Student: Which surface of the target does this nanobody cover?

Tutor: It covers a largely nonpolar patch of strands and neighboring loops on the tRNA-binding domain of mouse cytoplasmic tyrosine–tRNA ligase. The structures and binding effects we discuss may be plausible, but all are computed, not measured.

Student: Here are the sequences, numbered consecutively rather than by an antibody scheme.

Target: IPSRLDIRVGKILSVEKHPDADSLYVEKIDVGEAEPRTVVSGLVQFVPKEELQDRLVVVLCNLKPQKMRGVDSQGMLLCASVEGVSRQVEPLDPPAGSAPGERVF

Starting nanobody: QVQLVESGGGMVQPGGSLRLSCAASGFSISSYIMSWVRRAPGKGPEWVSTISGDGDSKNYADSVKGRFTISRDNAKNTLYLQMNSLKPEDTALYYCAAYKYYDDFGHWGQGTQVTVSS

In silico complex, binder last:
Amino acid sequence: IPSRLDIRVGKILSVEKHPDADSLYVEKIDVGEAEPRTVVSGLVQFVPKEELQDRLVVVLCNLKPQKMRGVDSQGMLLCASVEGVSRQVEPLDPPAGSAPGERVF
Amino acid sequence: QVQLVESGGGMVQPGGSLRLSCAASGFSISSYIMSWVRRAPGKGPEWVSTISGDGDSKNYADSVKGRFTISRDNAKNTLYLQMNSLKPEDTALYYCAAYKYYDDFGHWGQGTQVTVSS
């Protein structure tokens, strides 16, 4: 079983609410490949889509695609989640000066 | 019931070393990818390092590569971060996180403070 994680810096090119799920966004993320990846994330209740647009993020890229309410997700957006009086969730930042498609290994 | 508890932080001079631990209870880390994330004052959550469930794949932010080593002991249900050659810019609250596939949020600890100053 290949065990190598493929973690890359991504740039969110577009963000739309999922047509069939109130809590999900569908993002197109440039991870340095010929075509952007479609990634589905559960951030609607936590992050306005304007704050995701063009954001540099950390993406786990070598997952088997998973259909999420009818949309195939081609990766997982890594987020911070802090419990408390109200839950706070936001995408992880890559290191300063990172570029889309950089492999982090 | 589910809990991650970080420890091992403290104050150290530049060039020093610390070893952080993250003990899990209420679930087995063996089926999770594990990460270290840090938050400096006034900054967002910066990714530091990630390790696969079996420990065979390790990834590091460029800013820590060669200085930090992530490891796990699944039998002890514990994640580690060995931090060498520490710099003032490594000062932050360090969190561990456990992610299961397609669970964006994961389980998170409360953090352990690392302060690097002369």
């Amino acid at each position: 079983i290949p065990s190598r994680l493929d973690i890359r810096v991504g740039k969110i090119l577009s963000v739309e609410k999922h047509p069939d799920a109130d809590s999900l966004y569908v993002e197109k993320i440039d991870v340095g490949e010929a075509e952007p990846r479609t990634v589905v994330s559960g951030l609607v209740q936590f992050v306005p889509k304007e704050e995701l647009q063009d954001r540099l993020v950390v993406v786990l890229c070598n997952l088997k695609p998973q259909k999420m309410r009818g949309v195939d997700s081609q990766g997982m957006l890594l987020c911070a989640s802090v419990e408390g009086v109200s839950r706070q969730v936001e995408p992880l930042d890559p290191p300063a000066g990172s570029a889309p498609g950089e492999r982090v290994f | 019931q589910v809990q991650l508890v970080e420890s091992g932080g403290g104050m150290v001079q530049p060039g020093g070393s610390l070893r952080l631990s993250c003990a899990a209870s209420g679930f087995s880390i063996s089926s999770y990818i594990m990460s270290w994330v840090r938050r400096a004052p006034g900054k967002g959550p910066e990714w530091v390092s990630t390790i696969s469930g079996d420990g065979d794949s390790k990834n590091y932010a460029d800013s820590v590569k060669g200085r930090f080593t992530i490891s796990r002991d699944n039998a002890k249900n514990t994640l580690y971060l060995q931090m060498n050659s520490l710099k003032p810019e490594d000062t932050a609250l360090y969190y561990c996180a456990a992610y299961k596939y397609y669970d964006d949020f994961g389980h998170w600890g409360q953090g352990t403070q690392v302060t690097v100053s002369s």

How do they fit together?

Tutor: The binder's CDR2 lies against target Leu5 and Ile7, and its framework residues Val37, Pro45, Trp47 and Trp108 surround target Leu92. CDR3 reaches target Gly42, Leu63 and Cys79. Each step makes a substitution in the template, meaning the best design so far.

Student: What does Y99V do to the starting design?

Tutor: It is predicted to bind far more weakly. In CDR3, Tyr99 rests on target Leu78 and hydrogen-bonds to the backbone of target Cys79. Valine lacks both the reach and the hydroxyl, which may be why, but the variant cannot be placed reliably, so its contacts are unknown.

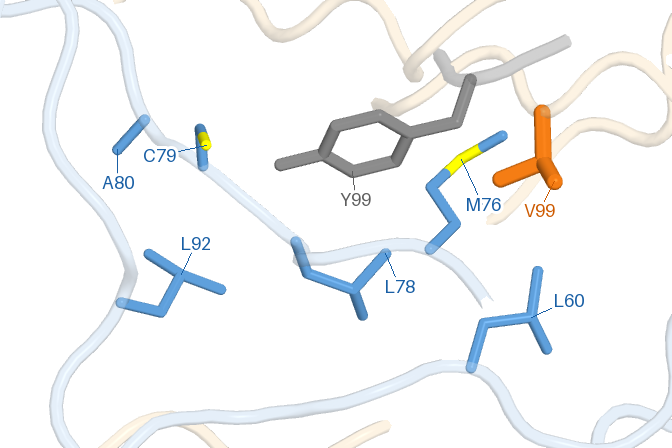
Y99V near target Leu78 and Cys79, with the old side chain gray, the new one orange and target residues blue. Each close-up shows one of several predicted models, with close polar atoms joined by dashes; the description keeps to bonds found in a majority of the models.

Student: And D56S, in CDR2?

Tutor: Predicted binding is about the same. Asp56 only grazes target Ser3, whereas serine hydrogen-bonds to its backbone. Losses elsewhere, including the bond from binder Asn59 to the backbone of target Val104, may offset that gain. The template stays.

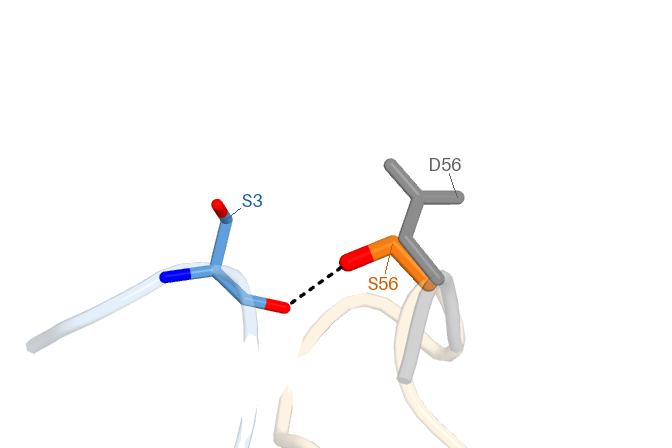
D56S beside target Ser3.

Student: How does D104E fare in CDR3?

Tutor: It is predicted to bind more tightly and becomes the template. Glutamate keeps aspartate's hydrogen bond to the backbone of target Gly42, adds packing against target Met76 and Cys79, and pairs its own backbone with that of Cys79. The extra methylene plausibly lets one residue span both sites.

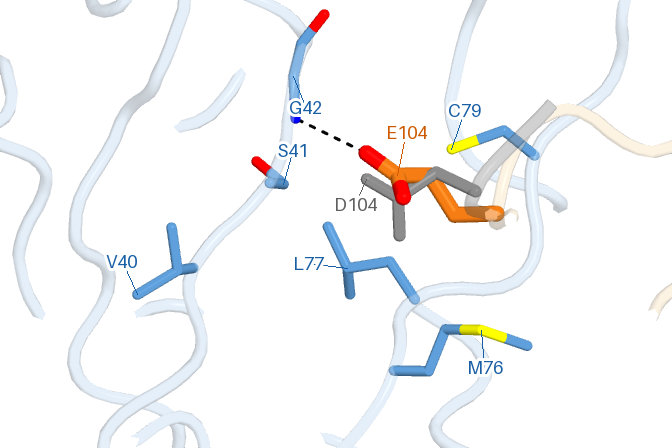
D104E among target Gly42, Met76 and Cys79.

Student: What about its neighbor, with D103I?

Tutor: That comes out level and is not kept. Aspartate and isoleucine alike only brush target Met76, so the new hydrophobic side chain seems to have little surface to bury.

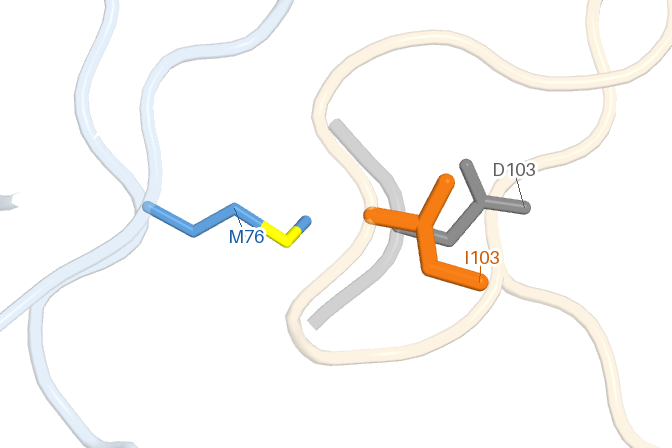
D103I next to target Met76.

Student: What happens when K100E reverses a charge in CDR3?

Tutor: It is probably inferior by the score, so Lys100 remains. Neither side chain does more than skim target Met76. Binder Tyr101 gains contact with target Pro2 and Leu60, while binder Ser57 loses its packing against target Leu5, but these shifts offer no clear explanation.

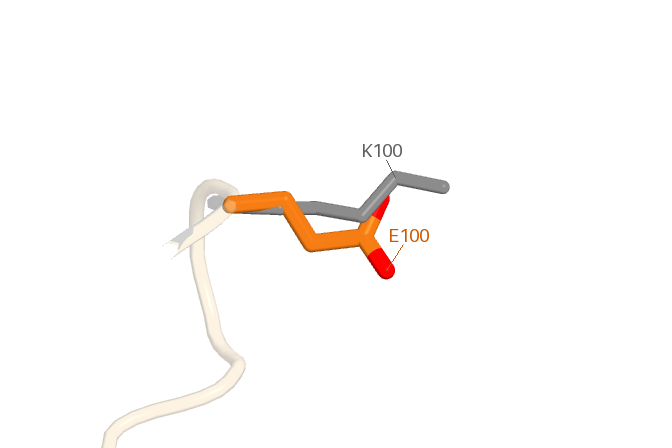
K100E, with no target residue near enough to be drawn.

Student: And E104P?

Tutor: It is predicted to diminish binding greatly. Proline makes only glancing contact with target Met76, Leu77 and Cys79, and the hydrogen bonds to target Gly42 and Cys79 disappear. With no backbone NH and no polar side chain, it is presumably unable to replace them.

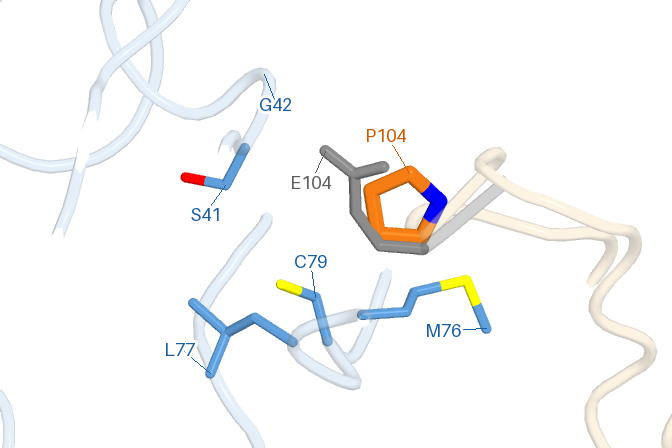
E104P with target Gly42, Met76, Leu77 and Cys79.

Student: What does F105S do in the binder's CDR3?

Tutor: The prediction hardly moves, and the template stands. The binder's ring lies against target Gly42, Leu43, Phe46 and Val89. Serine retains only Val89 of these but hydrogen-bonds to target Arg87, perhaps trading packing for a polar contact of similar worth.

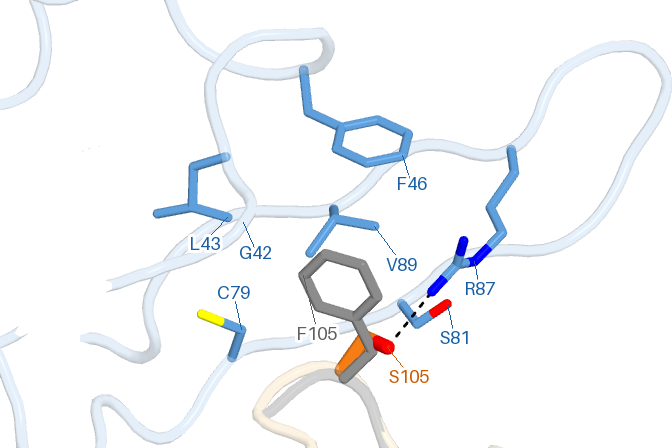
Binder F105S near target Phe46, Arg87 and Val89.

Student: How does E104F turn out?

Tutor: It comes out behind in the prediction. Phenylalanine finds packing against target Leu24, Ser41, Gly42 and Met68, but gives up both of glutamate's hydrogen bonds to the target backbone. Those bonds appear to matter more here than nonpolar contact.

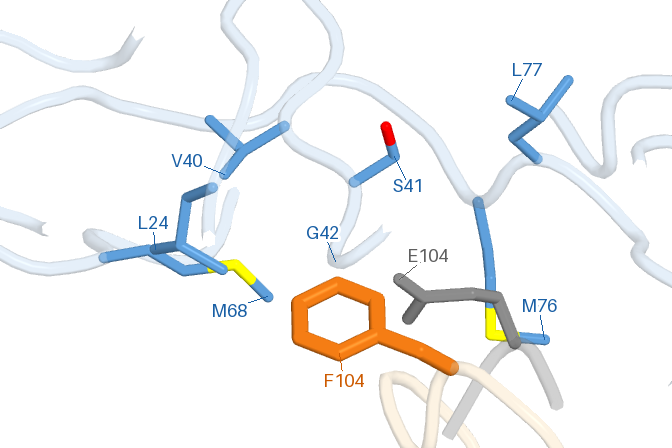
E104F among target Leu24, Ser41, Gly42 and Met68.

Student: And F105L in the binder?

Tutor: It ties with the template and is not adopted. Of the ring's four partners, leucine keeps just target Phe46. As with serine, this suggests that the aromatic packing is dispensable.

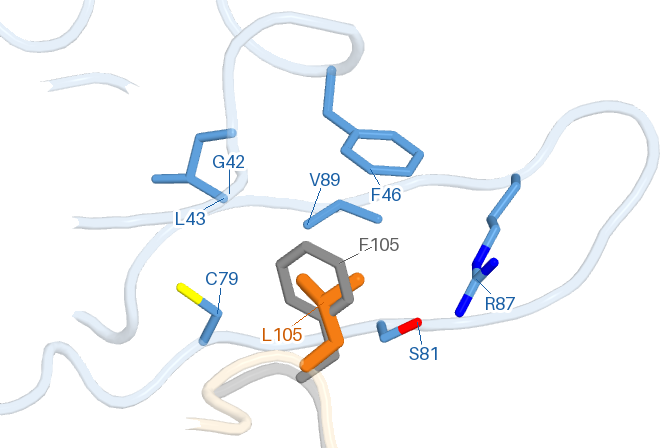
Binder F105L near target Gly42, Leu43, Phe46 and Val89.

Student: What about removing a CDR3 hydroxyl with Y101F?

Tutor: This variant is predicted to bind more weakly. Tyrosine leans on target Leu63, and phenylalanine adds target Ile1, Pro2 and Leu60. Meanwhile, binder Ser57 loses both its hydrogen bond and its packing with target Leu5. The extra contact near the target's N-terminus may come at the expense of the fit nearby.

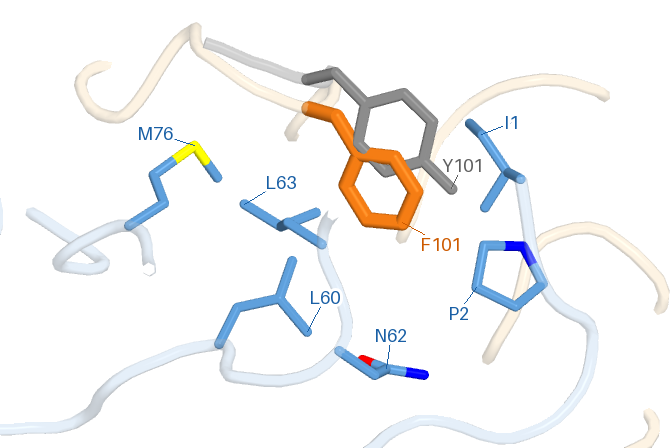
Y101F with target Ile1, Pro2, Leu60 and Leu63.

Student: What does N59V do in CDR2?

Tutor: It is predicted to boost binding, and joins D104E in the template. Asn59 touches target Ile7 and Phe105; valine keeps both and adds target Leu5 and Val104. All four are hydrophobic, so a compact nonpolar side chain probably suits them better than an amide.

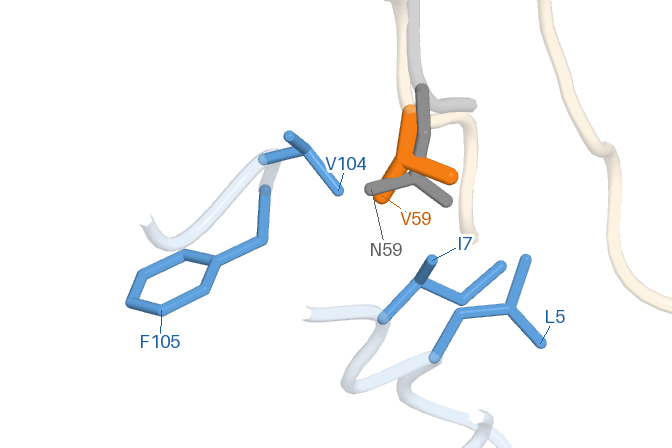
N59V among target Leu5, Ile7, Val104 and Phe105.

Student: How does the binder substitution F105L behave on this template?

Tutor: Again, predicted binding is essentially unchanged, and phenylalanine stays. Here the ring meets target Gly42, Phe46, Arg87 and Val89, while leucine meets only Val89. Binder Trp108 gains packing and a hydrogen bond with target Cys79, which might compensate.

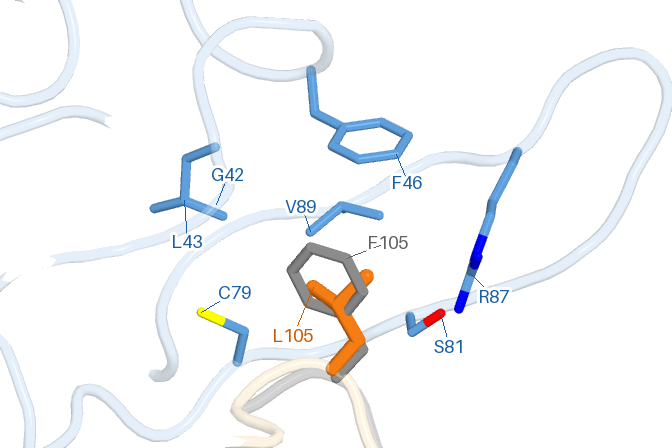
Binder F105L beside target Gly42, Phe46, Arg87 and Val89.

Student: And D103F?

Tutor: It is neither ahead nor behind by the score, so Asp103 is retained. Even a large ring scarcely reaches target Met76. Together with the isoleucine result, this suggests a tolerant position at the edge of the interface.

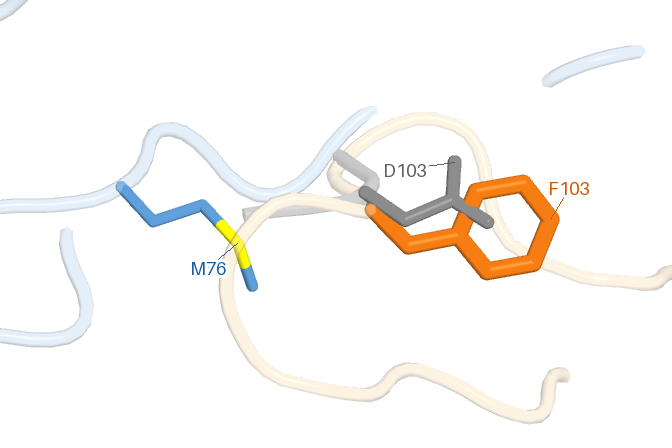
D103F next to target Met76.

Student: What comes of E104K?

Tutor: It falls far behind in the prediction. Lysine makes no stable contact with the target, forfeiting glutamate's hold on Gly42, Met76 and Cys79. Framework contacts shift too, with binder Arg39 reaching target Ser81 and Val82. A longer, positive side chain apparently cannot use this site, and the binder settles differently.

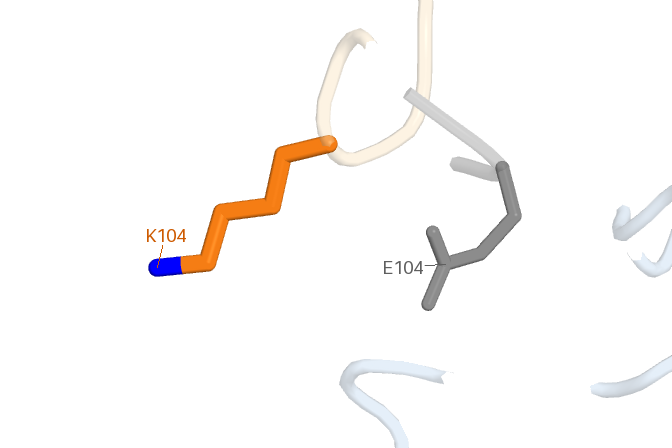
E104K, with the old binder laid onto the new pose and no target residue near enough to be drawn.

Student: How about T50F, in CDR2?

Tutor: By the score, it is far inferior. Thr50 sits against target Leu5 and Ile7, whereas phenylalanine contacts target Ile7, Leu78 and Val104. Binder Trp47 leaves target Val58 and Leu92 for Pro94 and Pro95, so the new ring may crowd the tryptophan out of its hydrophobic seat.

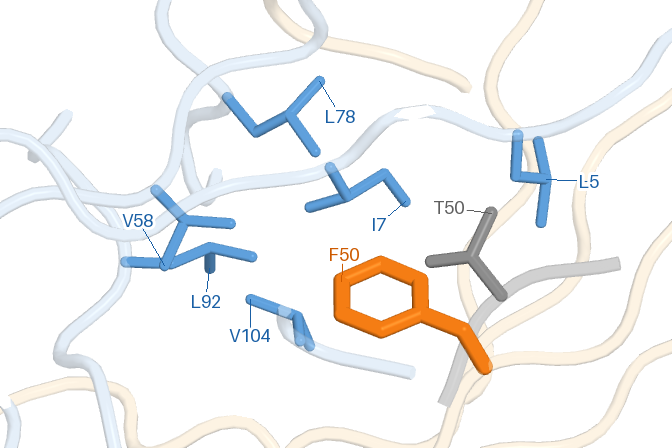
T50F among target Leu5, Ile7, Val58, Leu78, Leu92 and Val104.

Student: And Y101D?

Tutor: It comes out slightly ahead in the prediction and enters the template. Tyrosine contacts target Ile1 and Leu63, while aspartate merely grazes target Leu63 and Met76. However, binder Tyr99 and Tyr102 both gain packing against Met76, and Tyr102 also reaches target Gly75. A small polar residue may let these neighbors settle closer.

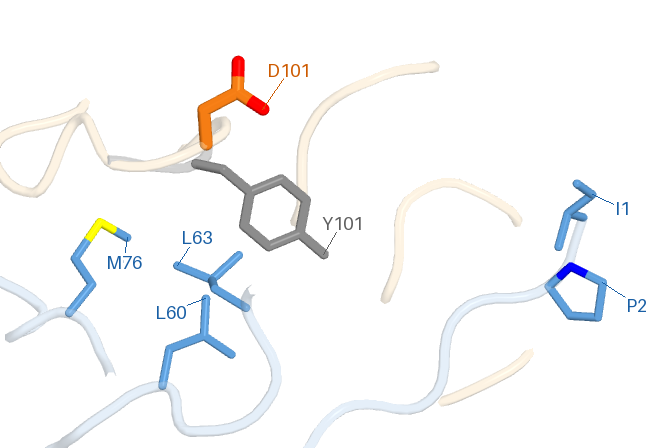
Y101D near target Ile1, Leu63 and Met76.

Student: What does D101L do at the same position?

Tutor: This step is predicted to diminish binding. Leucine restores packing against target Ile1 and Leu63, but binder Tyr99 loses target Met76, and binder Lys65 loses its hydrogen bond and packing with target Phe105. As with Y101F, hydrophobic contact here seems to cost more elsewhere than it earns.

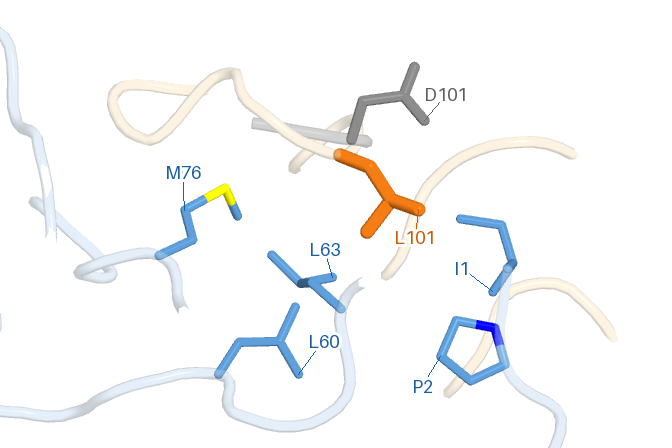
D101L with target Ile1, Leu63 and Met76.

Student: What about V59F?

Tutor: It is predicted to bind much more weakly. The ring touches the same target residues as valine: Leu5, Val104 and Phe105. Around it, binder Trp47, Thr50 and Ser57 lose their packing with target Val58, Leu5 and Arg4, respectively. The likely problem is bulk that pushes the neighbors away.

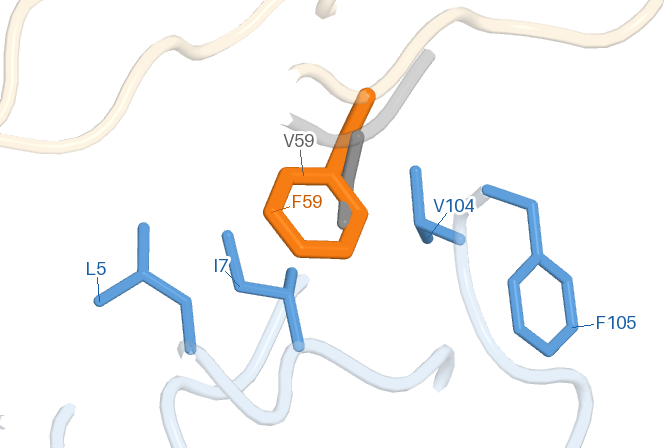
V59F among target Leu5, Ile7, Val104 and Phe105.

Student: And I33F, in CDR1?

Tutor: Predicted binding holds about steady, so Ile33 stays. Phenylalanine keeps isoleucine's contact with target Leu5 and adds target Leu60, Met76 and Leu78. Binder Trp47 and Lys65 lose packing with target Val58 and Phe105, respectively, possibly canceling the gain.

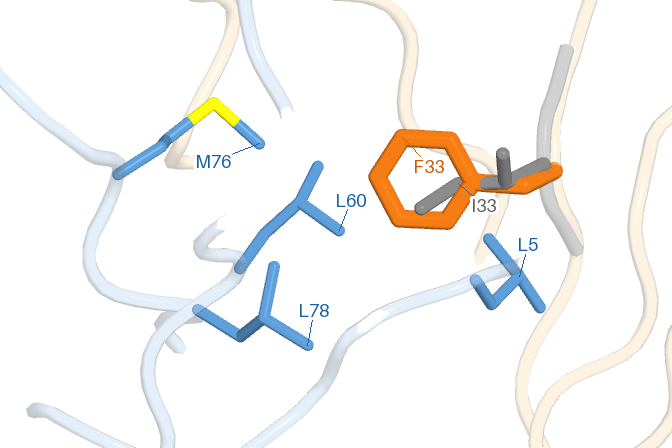
I33F near target Leu5, Leu60, Met76 and Leu78.

Student: Which design is best overall?

Tutor: The one carrying N59V+Y101D+D104E. It is predicted to bind far more tightly than the starting nanobody, and its interface is modelled with confidence.

Final nanobody: QVQLVESGGGMVQPGGSLRLSCAASGFSISSYIMSWVRRAPGKGPEWVSTISGDGDSKVYADSVKGRFTISRDNAKNTLYLQMNSLKPEDTALYYCAAYKDYDEFGHWGQGTQVTVSS

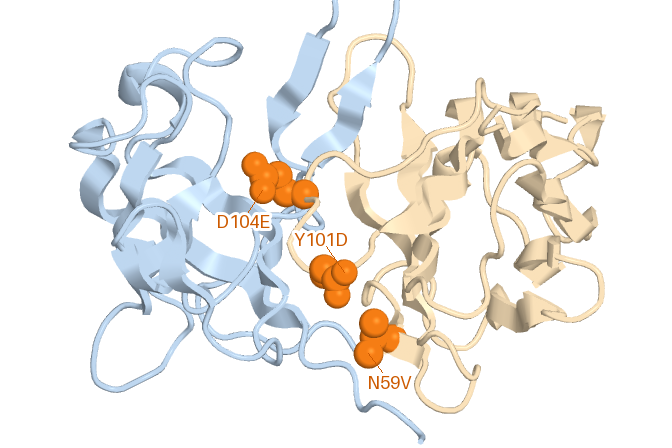
The whole final complex, with the target pale blue, the binder pale orange and the side chains of N59V+Y101D+D104E as orange spheres.

Student: So what does this target want from a binder?

Tutor: The predictions favor a CDR3 that hydrogen-bonds to the target's backbone. Glutamate at binder position 104 bridges target Gly42 and Cys79, and outperforms aspartate, phenylalanine and especially proline and lysine. Binder Tyr99 also bonds to Cys79, and valine is a very poor replacement. Binder Tyr102 bonds to the backbone of target Lys64 and Ser73, though no substitution tests its importance.

In CDR2, they favor modest side chains against the hydrophobic patch around target Leu5 and Ile7: valine at 59 and threonine at 50. The framework supplies packing around target Leu92, backbone bonds to target Asp93 and a salt bridge from binder Arg39 to target Glu90, none tested directly.

At binder position 101, aspartate has a slight edge over tyrosine, while positions 33, 56, 103 and 105 tolerate the substitutions tried. The predictions argue against phenylalanine at 50 or 59, phenylalanine or leucine at 101, and probably glutamate at 100. A side chain that gains contacts of its own is expected to help little if its neighbors lose theirs.